User: The target is a DUF771 domain-containing protein from Mammaliicoccus.

Target sequence: MQQQLNATINIPSEFILITKVEYEQLLNNHNEGKFISLKELANHLDCSPQWLKENILFNPRYKNDLKEFVHYPSSSGEKYHIHQKRAYEYFDKHSISIFDRKNK

Starting antibody Fv, numbered sequentially along each chain: VH: EVQLVQSGAEVKKPGSSVKVSCKASGGTLSYNIFSWVRQAPGQGLEWMGVIYLSLGIINYAQKFQGRVTITADESTSTAYMELSSLRSEDTAVYYCARVARIQHYFISWGQGTLVTVSS VL: NFMLTQPHSVSESPGKTVTISCTRSSGSIERNKVQWYQQRPGSAPTTVIYEDKNRPSGVPDRFSGSIDSSSNSASLTISGLKTEDEADYYCQSFDTSLFIFVFGGGTKLTVL

Here is the predicted structure of the unmutated complex.
């Protein structure tokens, strides 16, 4: 024989009730990456914007990697939008392999 | 511009150790790459080692392997170089330098730290 | 590993041109980029050339770098010599396979 107890639970106003799925989606979407310019990335990499374009951004070897975090301008006057955290991590991880241009 | 400020001059006895600090200010501090270079009086530049701060990757010149320890504090963007079992030929000016992240040249240098080893 | 060999000293008159050589002992000079540093007495080194021929901001265009594959060497050329150019000059390469920095022995430039 089953017994039931009914209870009312009040949620205080400083709290909200969300599902576990919604919570996980918020964590995944809460990746608030700052976006930076070409000039800002070049400063971080200790190079000129022109050098960065000629040797890295337009280099087919890196194209598939870079398209994941670099938004190239599609028309004249449009700016680069580069995900700061992903760019810094990528170039930190690959600093030596990019530098070693003898294998290009 | 990233500025590098080193700790002050030291006088040490043979057999002791010295630890020199190098603090970077300005720029994106957590991704700095530091190198240590020394110069004995009247002599040339001698590379000692490098640390990739965020990666924790360290490489030492073979001559100093076993006597040099390079460490860093990522939160303060400070590199340290410790040289143990000091001898008179370790008397030198010790420089830290920041390494350009992609092009791997010494883009800026600290002011140098004179370490004198004498009895 | 390889070594970089420089002349011990060079001298030349103000207004003239001097060339400082940097010869690589093994492997091609073209394999690893060459940097040049200037060190005035009592001062820390400063970069005058990076990646064979590039000048950092603030370095006069009378400083130039070149590579000669046939002699397996790099050169720093300073034209229009000034007395303030009197310094020690070091070449350097980064060995990308061993993660080591290699310095030349240094060259003392005297401006007479």
């Amino acid at each position: 024989m089953q017994q039931q107890l009914n209870a009312t639970i009040n949620i205080p106003s400083e709290f909200i009730l969300i599902t576990k799925v919604e919570y996980e989606q918020l964590l995944n979407n809460h990746n608030e990456g700052k976006f930076i310019s070409l000039k800002e990335l070049a400063n971080h990499l200790d190079c000129s914007p022109q050098w960065l374009k000629e040797n890295i951004l337009f280099n087919p070897r890196y194209k598939n990697d870079l398209k994941e975090f670099v938004h190239y301008p599609s028309s004249s006057g449009e700016k680069y939008h580069i995900h700061q955290k992903r760019a810094y991590e990528y170039f930190d991880k690959h600093s030596i392999s990019i530098f070693d241009r003898k294998n290009k | 511009e990233v500025q590098l400020v080193q700790s002050g001059a030291e006088v040490k006895k043979p057999g002791s150790s010295v630890k020199v600090s190098c603090k970077a200010s300005g720029g994106t501090l957590s991704y700095n790459i530091f190198s240590w270079v020394r110069q004995a009086p009247g002599q040339g530049l001698e590379w000692m080692g490098v640390i990739y701060l965020s990666l924790g990757i360290i490489n030492y010149a073979q001559k100093f392997q076993g006597r040099v320890t390079i460490t860093a504090d990522e939160s303060t963007s400070t590199a340290y170089m410790e040289l143990s079992s000091l001898r008179s030929e370790d008397t030198a000016v010790y420089y830290c330098a920041r390494v350009a992240r992609i092009q791997h040249y010494f883009i800026s240098w600290g002011q140098g730290t004179l370490v004198t080893v004498s009895s | 590993n390889f070594m970089l060999t420089q002349p011990h000293s060079v001298s030349e008159s103000p207004g003239k041109t001097v060339t400082i050589s940097c010869t690589r002992s093994s492997g091609s000079i073209e394999r690893n980029k060459v940097q040049w540093y200037q060190q005035r007495p009592g001062s820390a080194p400063t970069t005058v050339i990076y990646e064979d021929k590039n000048r950092p901001s603030g370095v006069p265009d009378r400083f130039s770098g070149s590579i000669d594959s046939s002699s397996n060497s790099a050169s720093l050329t300073i034209s229009g010599l000034k007395t303030e150019d009197e310094a020690d000059y070091y070449c350097q390469s980064f060995d990308t396979s061993l993660f080591i920095f290699v310095f030349g022995g240094g060259t003392k430039l005297t401006v007479l």

Every structure and outcome discussed here is a computational prediction, not a measurement.

What does VL T96H do in the first trial?

Expert: The modelled interface is essentially unchanged. In CDR-L3, Thr96 lies against target Phe99 and Asp100. Histidine keeps both contacts and also reaches target Ile96, with no clear benefit. The starting design remains the parent sequence.

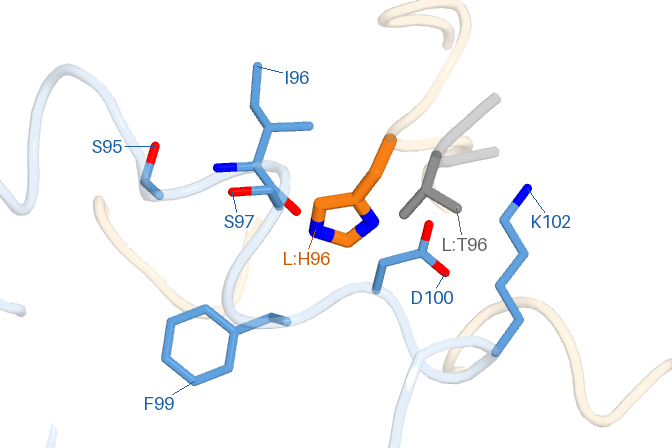
VL T96H near target Ile96, Phe99 and Asp100, with the old side chain gray, the new one orange and target residues blue. In every panel, a dashed line is a polar contact in that particular model; the text counts only contacts that most of the models share.

User: How does VL F94L fare in the same loop?

Expert: It is far more likely to bind, by the model. VL Phe94 rests on target Phe99, while leucine has no steady target contact in this prediction. Elsewhere, VH Tyr52, VH His104 and the backbone of VH Arg101 gain hydrogen bonds to target Ser95, although VH Tyr31 loses its packing. The smaller side chain may let the antibody settle differently against that helix. F94L enters the parent sequence.

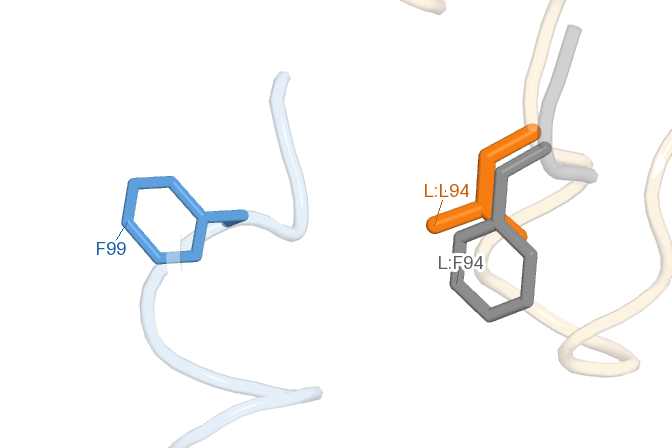
VL F94L beside target Phe99.

User: What about VL N32P in CDR-L1?

Expert: Binding is about as likely as before, by the model. VL Asn32 only grazes target Arg101, whereas proline sits against target Phe99. Other binder residues also gain contact with that ring as VH Ile102 loses it. This brings no net advantage, and the mutation is not kept.

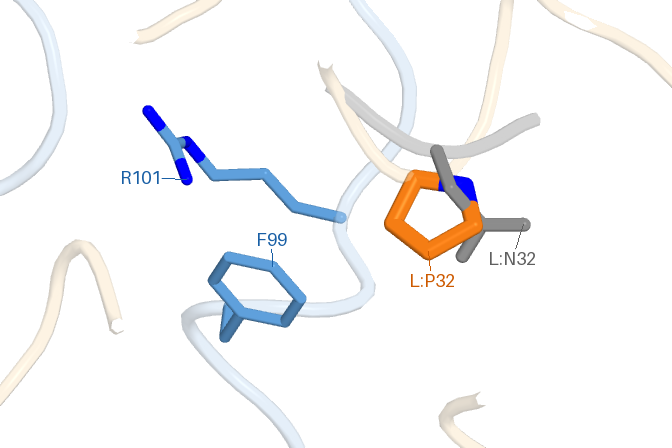
VL N32P with target Phe99 and Arg101.

User: What happens with VH H104F in CDR-H3?

Expert: The modelled interface improves. Histidine hydrogen-bonds to target Ser95 and lies against Ser95 and Ile96. Phenylalanine gives up the bond but keeps the packing and extends it to target Phe99. A nonpolar ring probably suits this largely hydrophobic helix face better. The parent sequence now carries VL F94L + VH H104F.

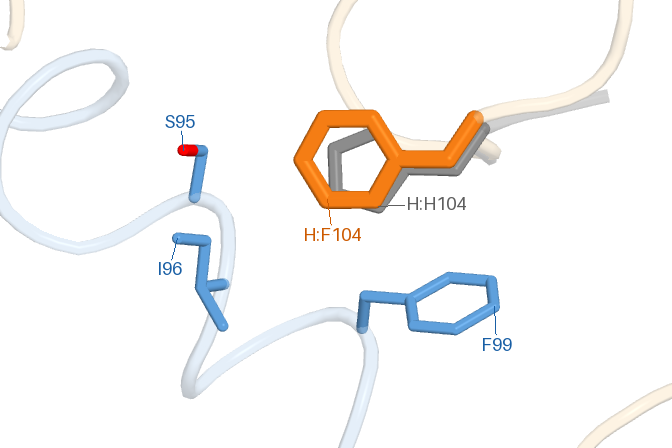
VH H104F with target Ser95, Ile96 and Phe99.

User: And VH R98N, at the base of that loop?

Expert: The design becomes much less likely to bind, by the model. VH Arg98 forms a salt bridge with target Asp46, and the shorter, neutral asparagine makes no lasting target contact. New contacts elsewhere with target His44 and Asp92 apparently cannot replace the charge pair. Arginine stays.

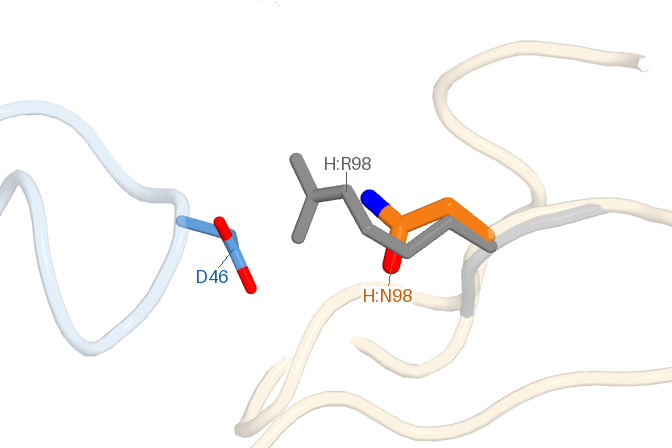
VH R98N and target Asp46.

User: What does VH R101Y change?

Expert: The modelled interface deteriorates sharply. In the parent sequence, this CDR-H3 arginine hydrogen-bonds to target His44 and forms a salt bridge with target Asp92. Tyrosine retains the packing on target His44 and Leu45 and the backbone bond to Asp46, and adds contact with Phe91 and hydrogen bonds to Asp92. Positive charge therefore seems to matter more here than extra contacts. The mutation is dropped.

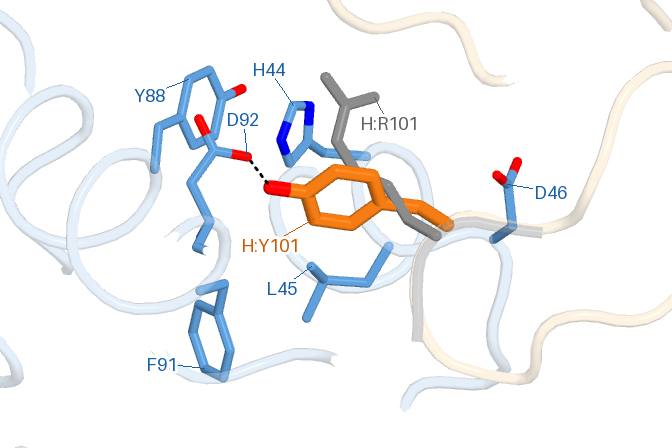
VH R101Y among target His44, Leu45, Asp46, Phe91 and Asp92.

User: Back in CDR-L3, how does VL L94D compare?

Expert: It is less likely to bind, by the model. In the current parent sequence, VL Leu94 does rest on target Phe99, which aspartate hardly reaches. VH Arg101 also loses its bonds to target His44 and Asp92. Taken with F94L, this suggests that the position suits a medium-sized nonpolar side chain. Leucine is retained.

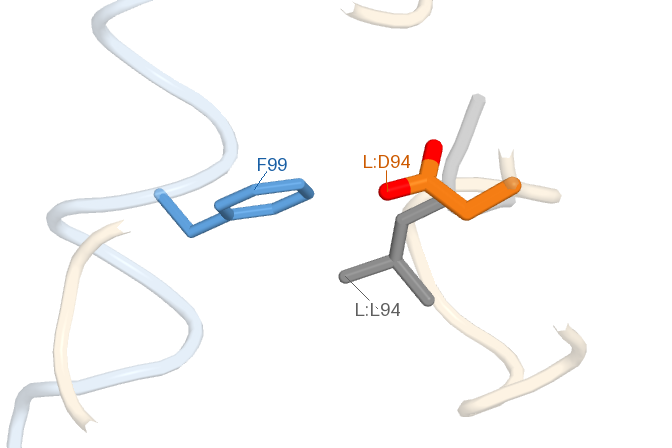
VL L94D beside target Phe99.

User: What is the result for VH A100H?

Expert: By the model, binding is far less likely. This CDR-H3 alanine fits against target Asp46. With histidine, the complex cannot be placed reliably, so there are no new contacts to interpret. The ring may simply be too bulky, and alanine stays.

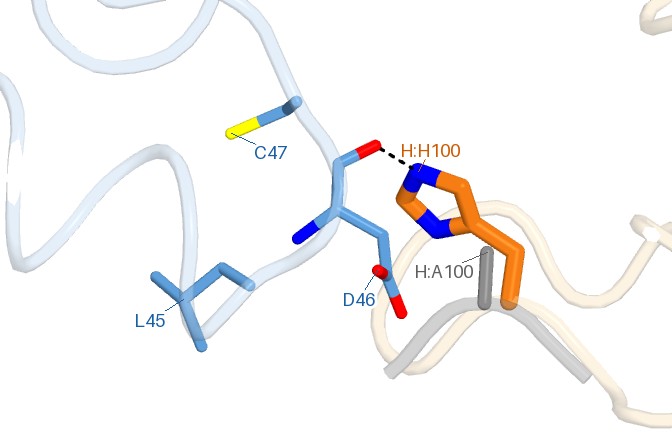
VH A100H near target Leu45, Asp46 and Cys47.

User: How about VH L55F in CDR-H2?

Expert: The modelled interface deteriorates greatly. Leucine only skims target Asp92, Lys93, Ser95 and Ile96, while phenylalanine presses against Asp92 and Lys93. Nearby, VH Ser54 loses its packing on target Asp92 and VH Tyr52 gains a hydrogen bond to it. These contacts do not explain so large a decline. The parent sequence stands.

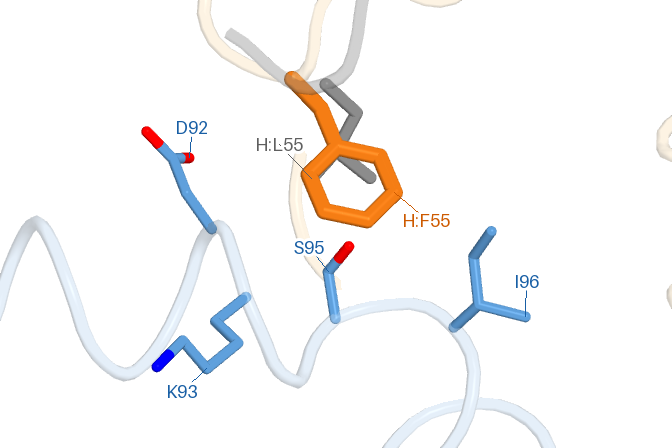
VH L55F with target Asp92, Lys93, Ser95 and Ile96.

User: What comes of VH I107K in CDR-H3?

Expert: The modelled interface holds level. Lysine preserves isoleucine's packing on target Asp46 and adds a salt bridge to it, but VH Arg101 loses its salt bridge with target Asp92. The gain and loss may cancel. The mutation is not carried forward.

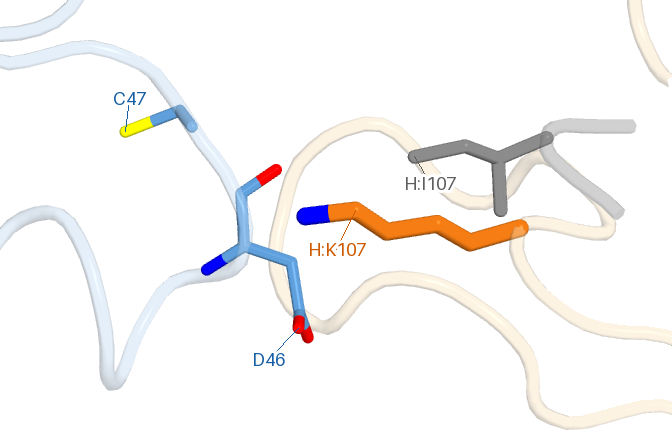
VH I107K beside target Asp46 and Cys47.

User: And VH S54D in CDR-H2?

Expert: This variant is much less likely to bind, by the model. Serine touches target Asp92 and hydrogen-bonds to it. Aspartate instead puts a negative charge beside that carboxylate, probably replacing an attraction with repulsion. Serine remains.

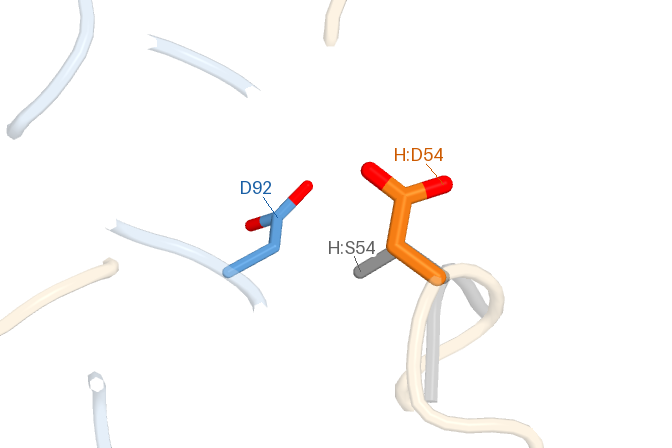
VH S54D and target Asp92.

User: What does the trial of VH F104L show?

Expert: A large deterioration of the modelled interface. Phenylalanine spans target Ser95, Ile96 and Phe99, but leucine holds only Phe99. Histidine also reaches Ser95 and Ile96 from this position, so a flat ring seems to supply coverage that hydrophobicity alone does not. VH Phe104 is kept.

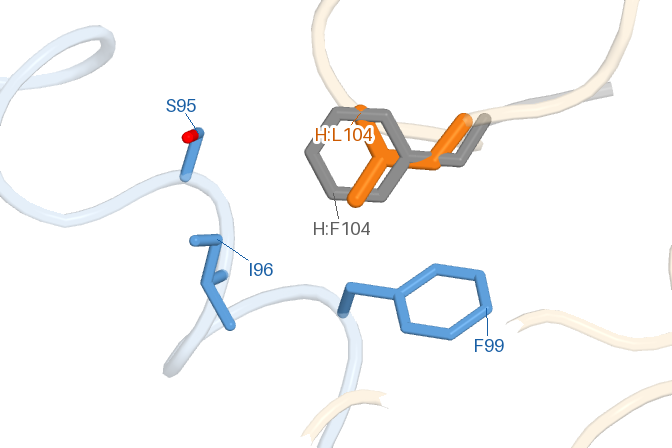
VH F104L with target Ser95, Ile96 and Phe99.

User: How does VH N32R in CDR-H1 turn out?

Expert: It makes binding less likely, by the model. Asparagine brushes target Asp92, and arginine finds no steady partner despite its complementary charge. The small contact shifts at VH Ser54 and Leu55 offer no clear cause for the decline. The parent sequence is unchanged.

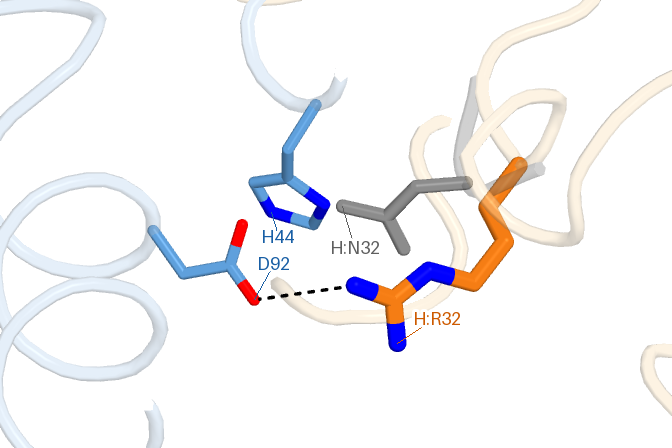
VH N32R near target His44 and Asp92.

User: What about VL T96Y?

Expert: The modelled interface deteriorates. VL Thr96 now hydrogen-bonds to target Asp100 as well as lying against Phe99 and Asp100. Tyrosine makes only glancing contact with target Ile96 and Phe99, perhaps because it is too large for threonine's place. It is not adopted.

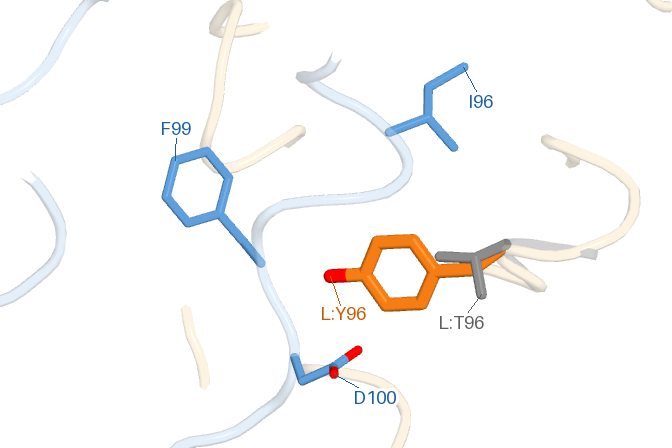
VL T96Y with target Ile96, Phe99 and Asp100.

User: What follows from VH Y52D in CDR-H2?

Expert: The design is far less likely to bind, by the model. Tyrosine's hydrogen bond to target Ser95 disappears, and aspartate makes no stable contact in return. VH Ala100 also leaves target Asp46, and VH Arg101 loses a hydrogen bond to target His44. A negative charge near target Asp92 is plausibly unfavorable. The mutation is set aside.

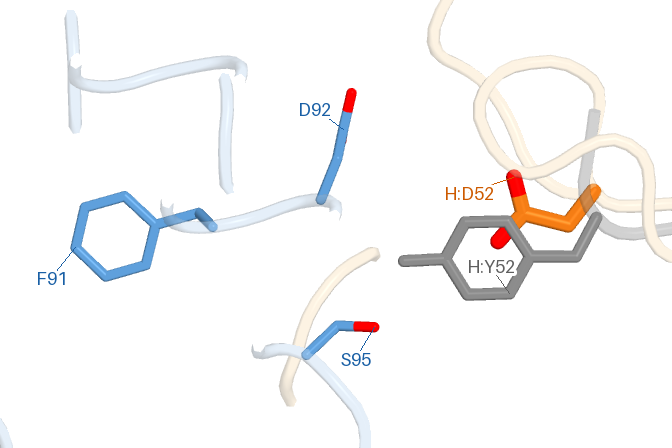
VH Y52D near target Phe91, Asp92 and Ser95.

User: How does VL T96N compare with the parent sequence?

Expert: Here the modelled interface deteriorates. Asparagine still touches target Phe99 but loses threonine's packing and hydrogen bond with target Asp100. Tyrosine also loses Asp100, whereas histidine, neutral in the starting design, keeps it, so that contact appears to matter. Threonine stays.

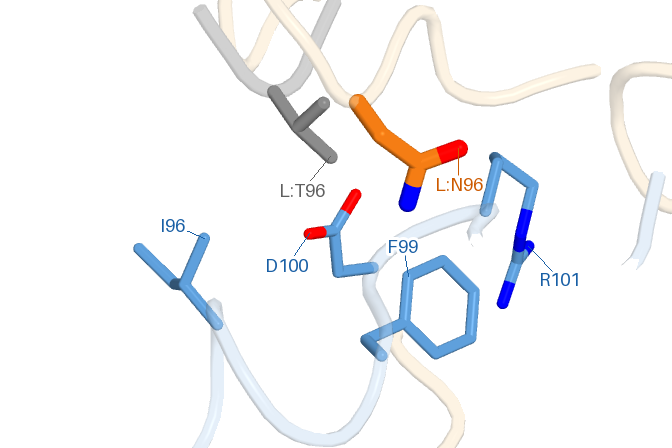
VL T96N among target Ile96, Phe99, Asp100 and Arg101.

User: And VH Y105N in CDR-H3?

Expert: By the model, it is about equally likely to bind. Tyrosine has only marginal contact with target Asp46, and asparagine has no steady contact, which suggests that this side chain contributes little. The parent sequence is retained.

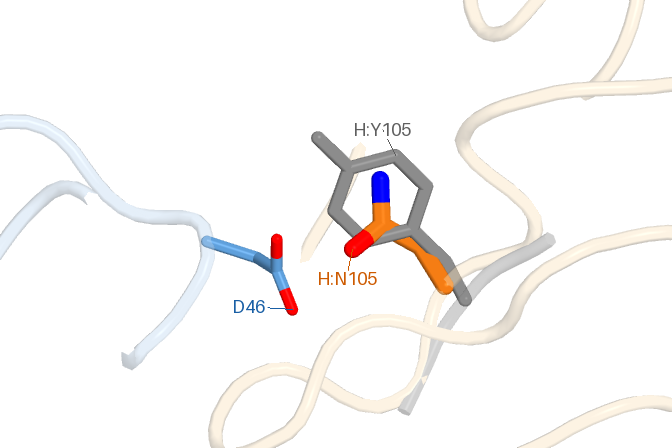
VH Y105N and target Asp46.

User: What does VH Y52K do?

Expert: It improves the modelled interface. Lysine trades tyrosine's hydrogen bond to target Ser95 for a salt bridge with target Asp92. VH Tyr31 regains its packing on target His44, Tyr88 and Asp92, while VH Arg101 gives up its Asp92 salt bridge and a hydrogen bond to His44. The opposite results for lysine and aspartate suggest that charge complementarity matters at this position. Y52K joins the parent sequence.

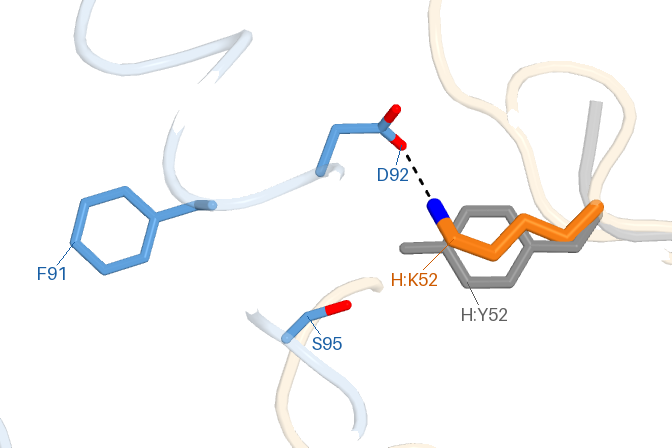
VH Y52K near target Phe91, Asp92 and Ser95.

User: Which design ranks best overall?

Expert: The one carrying VL F94L + VH H104F + VH Y52K. By the model, it is far more likely to bind than the starting design, and its interface is predicted with confidence.

Its sequence is: VH: EVQLVQSGAEVKKPGSSVKVSCKASGGTLSYNIFSWVRQAPGQGLEWMGVIKLSLGIINYAQKFQGRVTITADESTSTAYMELSSLRSEDTAVYYCARVARIQFYFISWGQGTLVTVSS VL: NFMLTQPHSVSESPGKTVTISCTRSSGSIERNKVQWYQQRPGSAPTTVIYEDKNRPSGVPDRFSGSIDSSSNSASLTISGLKTEDEADYYCQSLDTSLFIFVFGGGTKLTVL

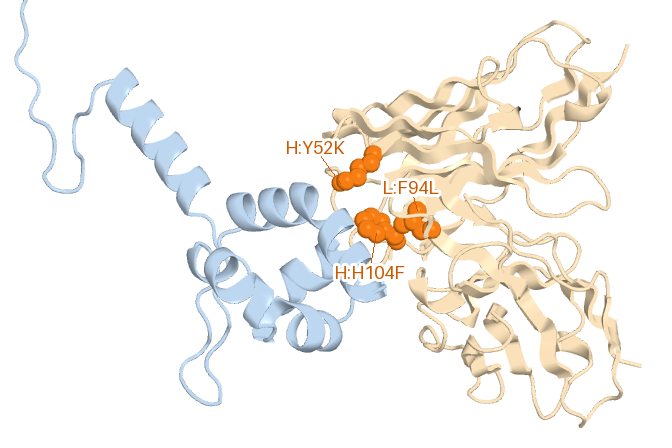
The whole final complex, with the target pale blue, the binder pale orange and side chains that differ from the start as orange spheres.

User: What does this target want from a binder?

Expert: The predictions favor positive charges and hydrogen-bond donors facing target Asp46 and Asp92. In the best design, VH Arg98 and Arg101 pair with Asp46, with the small VH Ala100 alongside, while VH Lys52 and Ser54 engage Asp92. Placement counts, since lysine at VH 107 adds nothing and arginine at VH 32 is unfavorable.

They also favor nonpolar cover for target Ile96 and Phe99: an aromatic ring at VH 104, a medium-sized leucine at VL 94, and a residue such as threonine at VL 96 that keeps contact with target Asp100. VH Ile102 sits among target Leu45, Trp51, Phe91 and Ile98, and VH Tyr31 against target His44 and Tyr88, though no trial tests either.

The predictions argue against acidic residues at VH 52, VH 54 or VL 94, larger rings in place of VH Leu55 or Ala100, and tyrosine or asparagine at VL 96. They also strongly disfavor giving up either CDR-H3 arginine or the ring at VH 104.